# Design review: a minibinder against a Streptomyces aminoglycoside phosphotransferase domain-containing protein

A phenylalanine on a target helix marks this site, with acidic residues beside it and a largely nonpolar loop nearby. The target is an aminoglycoside phosphotransferase domain-containing protein from Streptomyces, possibly a single domain of it.

Target sequence: MNASTHELHVPTYARPVLVQATEPHPGLHVYPTPDEIADPGDTYVWRLGHHSGHVIAKFEQRTQAEDAARALGRVADWTRPAAGIRSDVDPEDVFDALGEFPCLFITDQAS

Starting minibinder, 80 residues: SPEEFSPEVEEKLKKILKILKKPYYKGKIDKEAVKEFAKIVKKAGLSEKNQRKNIRKLMAEVKFASPRIKKQILKAIKAL

Computed backbone of the complex, before any changes:
């Protein structure tokens, strides 16, 4: 298991915020939700995201998010741009692949 | 066969999802609520593909998009 950290800019309503992220599977990042945009009292503080900046799901534990990233590896080539993945990959397949994880899926209707 | 739930059915299903949401954050799944949801979905007569799509849509609308709960609901539908 090889999950070195790197810096990632996360969009917020004001300005991007820098976080420390891991890349447990190529094209997929795990990082903490910036305090600036976190819901008060929400314990699902770990995000799994695509390198384009789209958020896929949130988790209570970092390791849950990293395990989920690896499980999603069989669903798509996550190194592709989001538009290509959106074109070729049924979001239902992504959602269903997360069925063993205690997570909440983030719908990206704006993309 | 219908592609979507009727508005009346959607409102019933959304209420059940809201009932499931709070216990879920405490690590609990209300099995009776899951069964009730499943009965309503099965009665609505959508294809399996449309069931899966519309359940996820409703979950997103109430900000409770849990893959685990969807899996439990689909399992309960098959058991009916």
């Amino acid at each position: 298991m090889n999950a070195s950290t790197h810096e990632l800019h996360v969009p917020t309503y004001a300005r991007p915020v820098l976080v420390q992220a891991t890349e447990p599977h190529p094209g997929l990042h795990v990082y903490p939700t910036p305090d600036e945009i976190a819901d008060p009292g929400d314990t699902y503080v770990w995000r799994l995201g695509h390198h384009s900046g789209h958020v896929i799901a949130k988790f209570e534990q970092r390791t849950q998010a990293e395990d989920a990233a690896r499980a999603l590896g069989r669903v798509a080539d996550w190194t592709r741009p989001a538009a290509g993945i959106r074109s070729d990959v049924d979001p239902e397949d992504v959602f269903d692949a997360l069925g063993e994880f205690p997570c909440l899926f983030i719908t990206d209707q704006a993309s | 066969s219908p592609e979507e739930f009727s508005p009346e059915v959607e409102e019933k299903l959304k209420k059940i999802l809201k009932i499931l949401k709070k216990p879920y954050y405490k690590g609990k799944i209300d099995k009776e609520a899951v069964k009730e949801f499943a009965k309503i979905v099965k009665k609505a007569g959508l294809s399996e593909k449309n069931q899966r799509k519309n359940i996820r849509k409703l979950m997103a609308e109430v900000k409770f998009a849990s893959p685990r709960i969807k899996k439990q609901i689909l399992k309960a539908i098959k058991a009916l």

Every structure and binding effect here is computed rather than measured. Each mutant is built on and compared with the parent sequence, meaning the best design up to that point.

## 1. M59F and P67I

Binder M59, in helix 3, grazes that phenylalanine, target F95. Binder P67, in helix 4, rests against target F95, L98 and C103. The model suggests that M59F with P67I greatly diminishes binding, so neither is kept. No reliable complex emerges, and either larger side chain could be responsible.

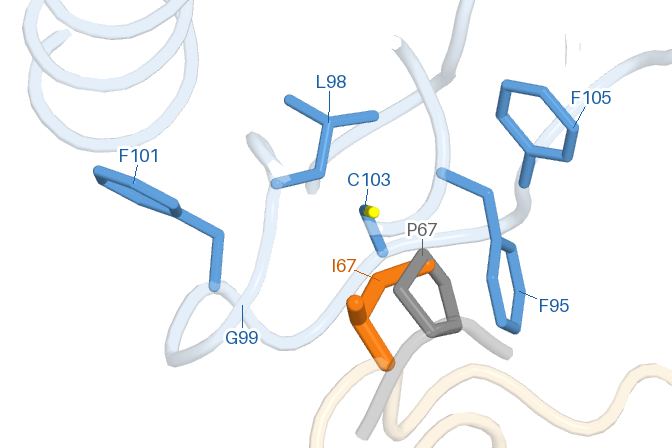
P67I beside target F95, L98 and C103, with the old side chain gray, the new one orange and target residues blue. The close-ups each come from a single predicted structure, whose polar contacts are dashed; only those that persist from model to model count as bonds in the text.

## 2. P67N and K71R

P67N puts a polar amide at the same nonpolar contact. K71R replaces a helix 4 lysine that touches target G99 and forms a salt bridge with E100. This binder is a far weaker predicted hit than the parent sequence. Its placement is uncertain. Since K71R preserves charge, the proline edit is the likelier cause, though it is not isolated.

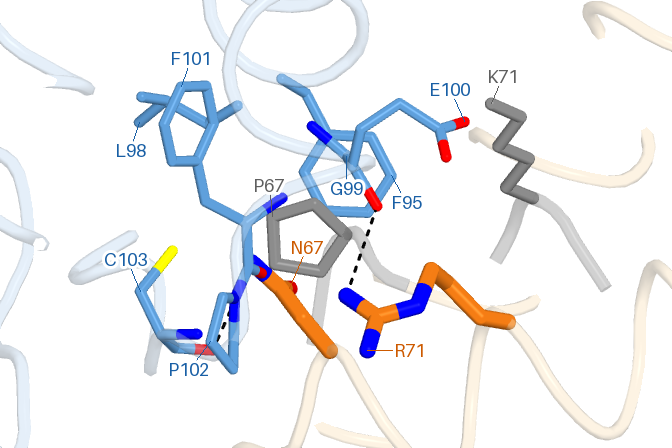
P67N and K71R near target F95, L98, G99 and E100.

## 3. R52K and A60V

In binder helix 3, R52 touches target E92 and pairs with D96, while A60 has no steady partner. Predicted affinity comes out about flat, and the parent sequence stays. Binder K52 still touches target E92 but loses the salt bridge, and V60 reaches target T107. The loss and gain may cancel, or both may be minor.

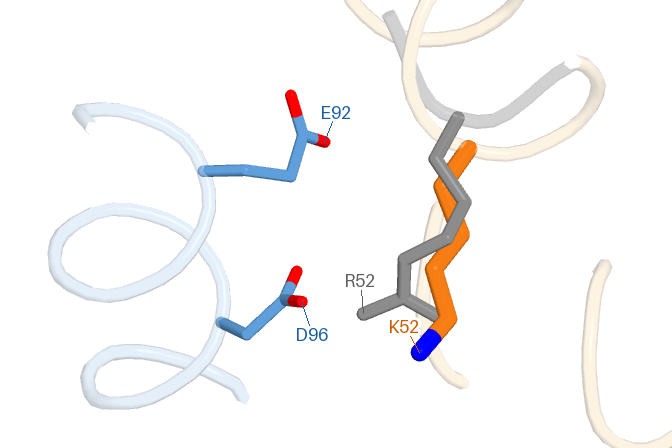
R52K beside target E92 and D96.

## 4. R68Q

Binder R68, in helix 4, lies against target P102. The R68Q edit greatly boosts predicted affinity and is carried forward. Glutamine keeps that contact, and binder Y24 gains a hydrogen bond to the backbone of target C103. The arginine has no salt bridge to lose, and a shorter, neutral residue may let the binder settle better against the loop.

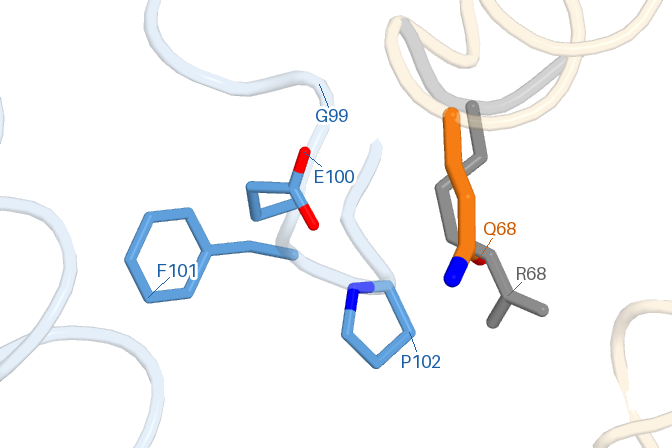
R68Q beside target F101 and P102.

## 5. Q68W and K71R

Binder Q68 touches target P102, while K71 meets target G99 and E100. Q68W with K71R may render the binder less potent than the parent sequence, by prediction, and both are dropped. The tryptophan spreads over target E100, F101 and P102. The arginine keeps the E100 salt bridge and adds a hydrogen bond to the backbone of target D96. However, binder Y25 loses target Y44, so the local gains may come with a shift that costs contact elsewhere.

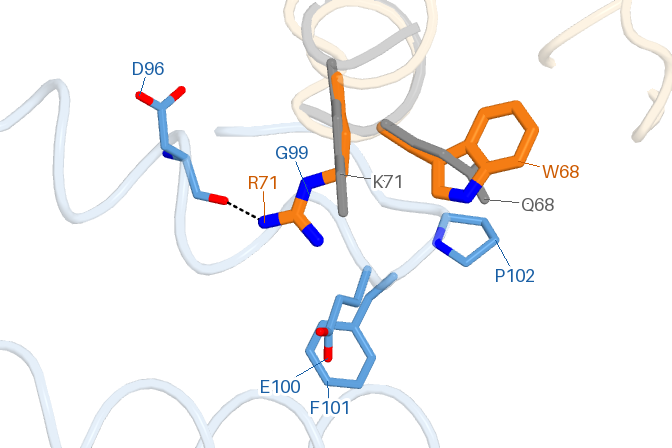
Q68W and K71R near target D96, E100, F101 and P102.

## 6. K71Y

Tyrosine replaces the binder lysine that pairs with target E100. According to the model, K71Y likely reduces binding sharply. No dependable bound arrangement is found, plausibly because a neutral ring cannot replace the charge pair.

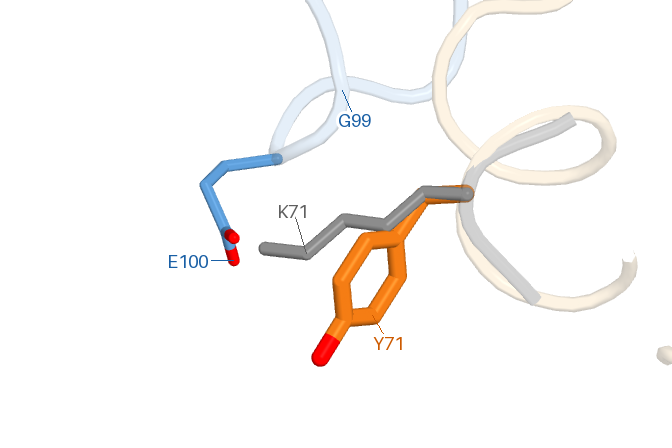
K71Y overlaid on the earlier design's pose, near target G99 and E100.

## 7. R52D and R56V

Binder R52 pairs with target D96, and its helix 3 neighbour R56 pairs with target E92 while leaning on F95. With R52D and R56V, the binder is a much weaker predicted hit than the parent sequence. The model cannot place it reliably. Removing positive charges and adding a carboxylate probably suits this acidic helix poorly, although the edits cannot be separated.

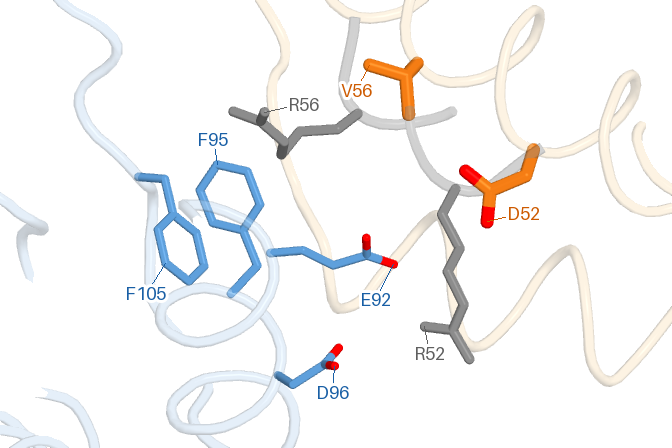
R52D and R56V facing target E92, F95 and D96.

## 8. P67L

Binder P67 now nestles among target F95, L98, C103 and F105. For P67L, predicted affinity is steeply down. No convincing complex forms. Leucine is also nonpolar, which suggests that proline's compact shape or backbone constraint matters here.

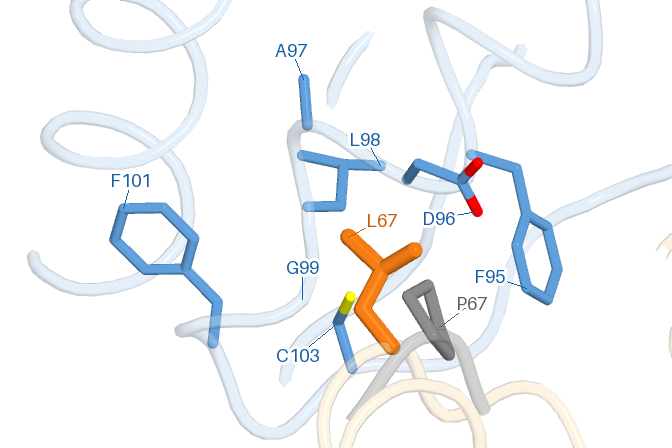
P67L overlaid on the earlier design's pose, near target F95, L98 and C103.

## 9. Y24I and P67V

Binder Y24, in helix 1, hydrogen-bonds to the backbone of target C103, a residue that binder P67 also touches. Y24I with P67V severely compromises predicted affinity. The binding geometry is unresolved. Losing the tyrosine hydroxyl could contribute, as could placing a branched side chain at the start of helix 4.

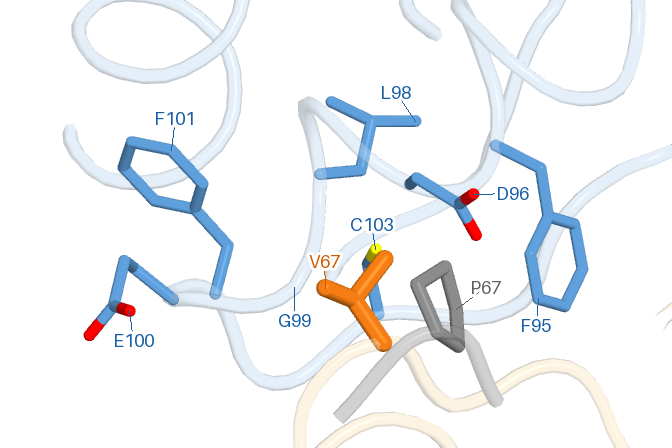
P67V overlaid on the earlier design's pose, near target F95, L98 and C103.

## 10. R56K

This edit keeps the positive charge where binder R56 meets target E92 and F95. R56K is expected to leave the binder far less potent than the parent sequence. No trustworthy placement results. Charge alone seems insufficient, and arginine's reach and flat guanidinium group may be needed to engage both partners.

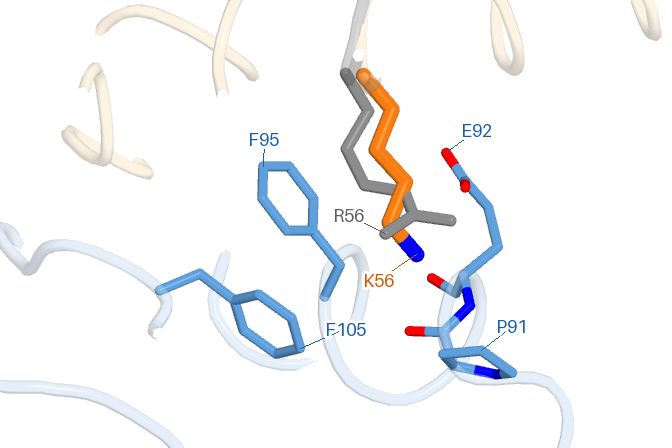
R56K overlaid on the earlier design's pose, near target E92 and F95.

## 11. R52W and P67V

Tryptophan replaces the binder arginine paired with target D96, and valine replaces the proline against target F95. The model indicates that the pair greatly diminishes binding. The complex is poorly defined. Both a charge pair and a close nonpolar fit are probably disturbed, in unknown proportions.

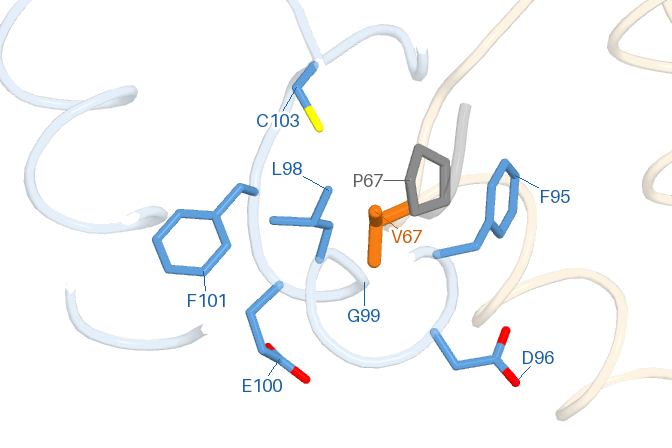
P67V superimposed on the earlier design's pose, near target F95, D96 and L98.

## 12. P67I

Isoleucine alone now replaces the binder proline among target F95, L98, C103 and F105. This mutant is a far weaker computed hit than the parent sequence. It has no reliable bound position, so P67I can do the damage without M59F, perhaps through excess bulk or lost rigidity.

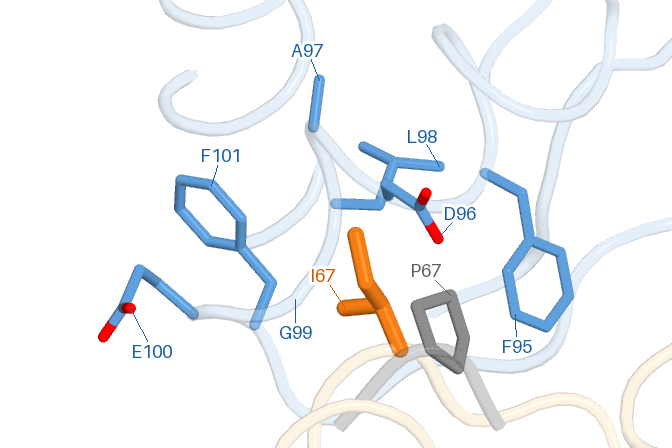
P67I overlaid on the earlier design's pose, near target F95 and L98.

## 13. R56K and A60S

Binder R56 engages target E92 and F95, while A60, a turn along the helix, lacks a steady contact. Computed affinity for R56K with A60S is far down. The binder again cannot be placed with confidence. R56K alone could account for this, and serine offers no evident rescue.

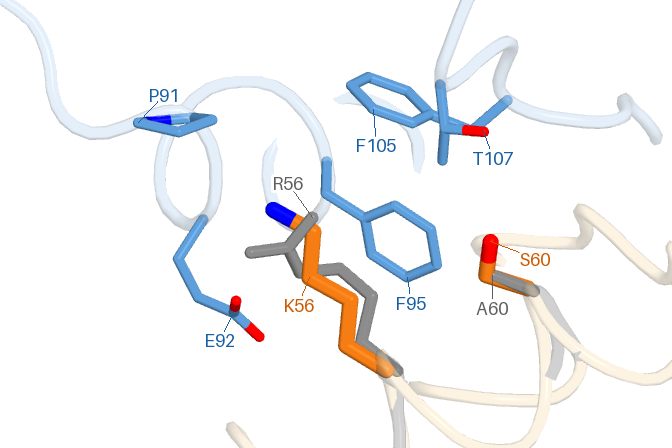
R56K and A60S overlaid on the earlier design's pose, near target E92, F95 and T107.

## 14. A65L and Q68Y

Binder A65, in the loop before helix 4, touches target F105 and shares a backbone hydrogen bond with it. Binder Q68 rests on target P102. A65L with Q68Y heavily compromises modelled affinity. No credible complex appears, and either enlarged side chain might crowd the target loop.

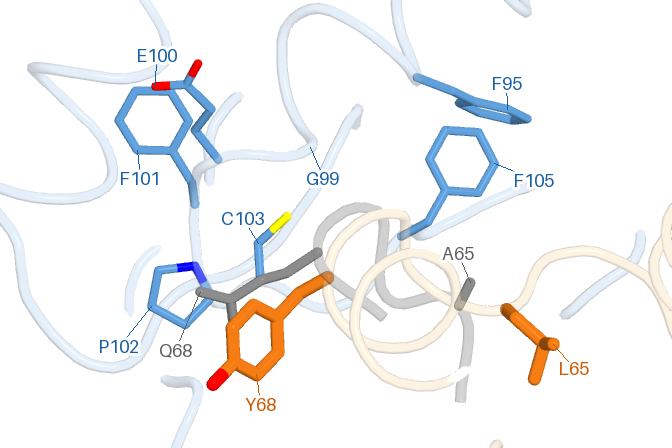
A65L and Q68Y near target F95, P102 and F105.

## 15. S66H

Binder loop residue S66 only brushes target F95, C103 and L104. S66H is predicted to render the binder much less potent than the parent sequence. Histidine contacts target Y44, C103 and L104 and hydrogen-bonds to the C103 backbone. Meanwhile, binder Y24 loses its own bond to that backbone, and binder Y25 and F64 both lose target L104. The histidine appears to displace more useful interactions than it supplies.

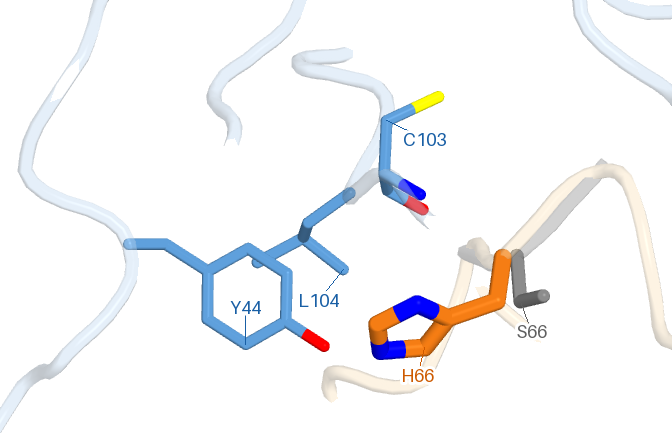
S66H beside target Y44, C103 and L104.

## 16. R52Y

Tyrosine replaces the binder arginine paired with target D96. From what the model says, R52Y likely weakens binding greatly. No reliable arrangement emerges. Since the lysine in mutant 3 is tolerated without that salt bridge, lost positive charge or aromatic bulk is a likelier cause than the missing bridge itself.

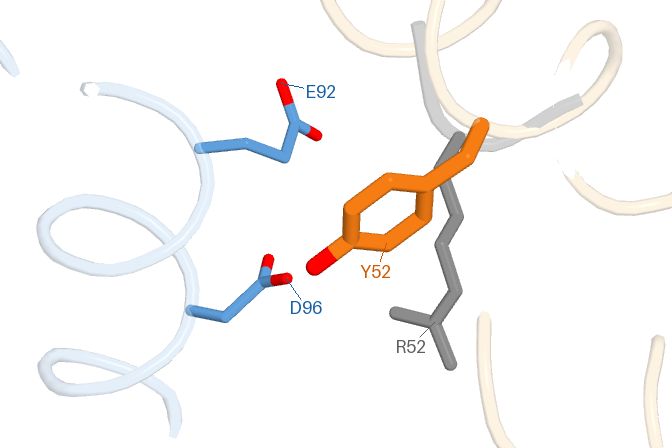
R52Y overlaid on the earlier design's pose, near target E92 and D96.

## 17. E36L and A65G

Binder E36, in helix 2, has no steady target contact, while A65 touches and hydrogen-bonds to target F105. The binder with E36L and A65G is a stronger predicted hit than the parent sequence, and both edits are carried forward. Glycine keeps the backbone bond but gives up the packing, and leucine makes no steady contact. These contacts do not explain the gain. Glycine may ease the loop geometry, but neither edit is tested alone.

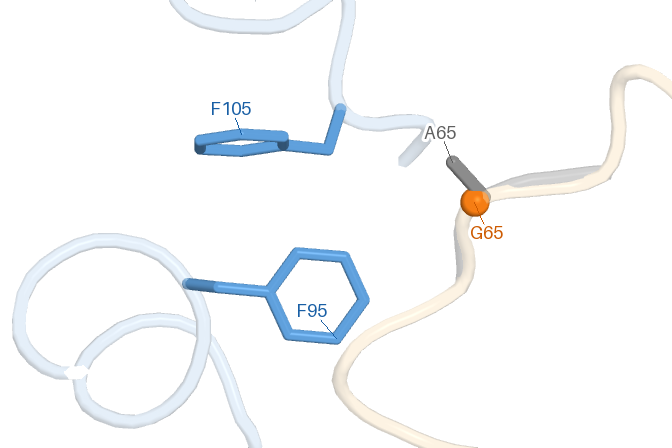
A65G beside target F95 and F105.

## 18. K12E and K70R

Binder K12, in helix 1, has no steady partner on the target. Binder K70, in helix 4, pairs with target E92 and D96 and lies against F95. K12E with K70R boosts predicted affinity, and both are kept. Arginine retains the same partners and glutamate gains none, leaving the cause open. A guanidinium group may span the acids better, although K12E could contribute indirectly.

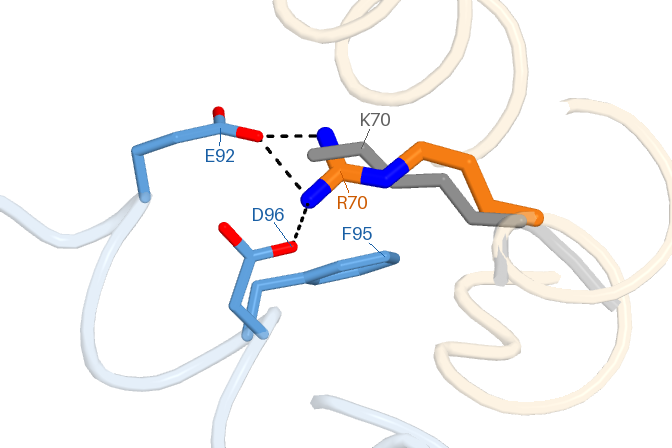
K70R beside target E92, F95 and D96.

## What this target wants from a binder

The best design is mutant 18, carrying K12E, E36L, A65G, R68Q and K70R. It is predicted to bind far better than the start, with a confidently modelled interface.

Final sequence: SPEEFSPEVEEELKKILKILKKPYYKGKIDKEAVKLFAKIVKKAGLSEKNQRKNIRKLMAEVKFGSPQIRKQILKAIKAL

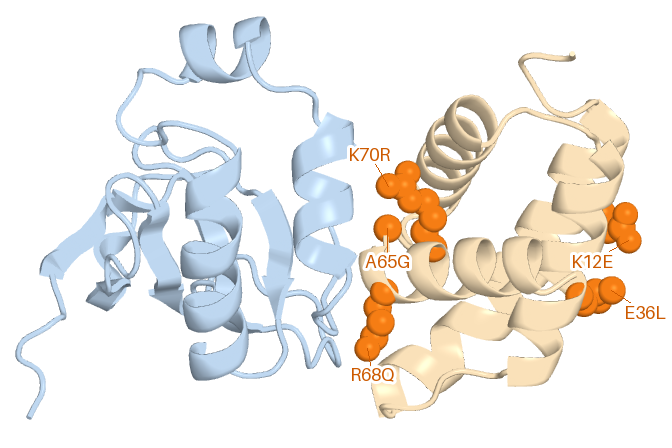
The final complex, with the target pale blue, the binder pale orange and side chains that differ from the start as orange spheres.

The predictions favor a compact nonpolar contact bordered by positive charge. Binder P67 sits against target F95, L98, C103 and F105, and every mutant replacing it fares far worse. Around it, binder R56 pairs with target E92 and D108, R52 with target D96, R70 with target E92 and D96, and K71 with target E100. Position 56 favors arginine over lysine, whereas 52 tolerates lysine alongside A60V. Either serves at 70, with arginine in the better design.

Along the target loop, the predictions favor small binder residues at 65 and 66, preserving the backbone bond to target F105, and glutamine at 68 against target F101 and P102. The binder's aromatic Y24, Y25 and F64 cover target L104, and both tyrosines also meet target Y44.

The predictions argue against replacing the proline, removing the positive charges facing the target's acids, or adding bulk at binder positions 65, 66 and 68, especially where new contacts come at the expense of the aromatic ones.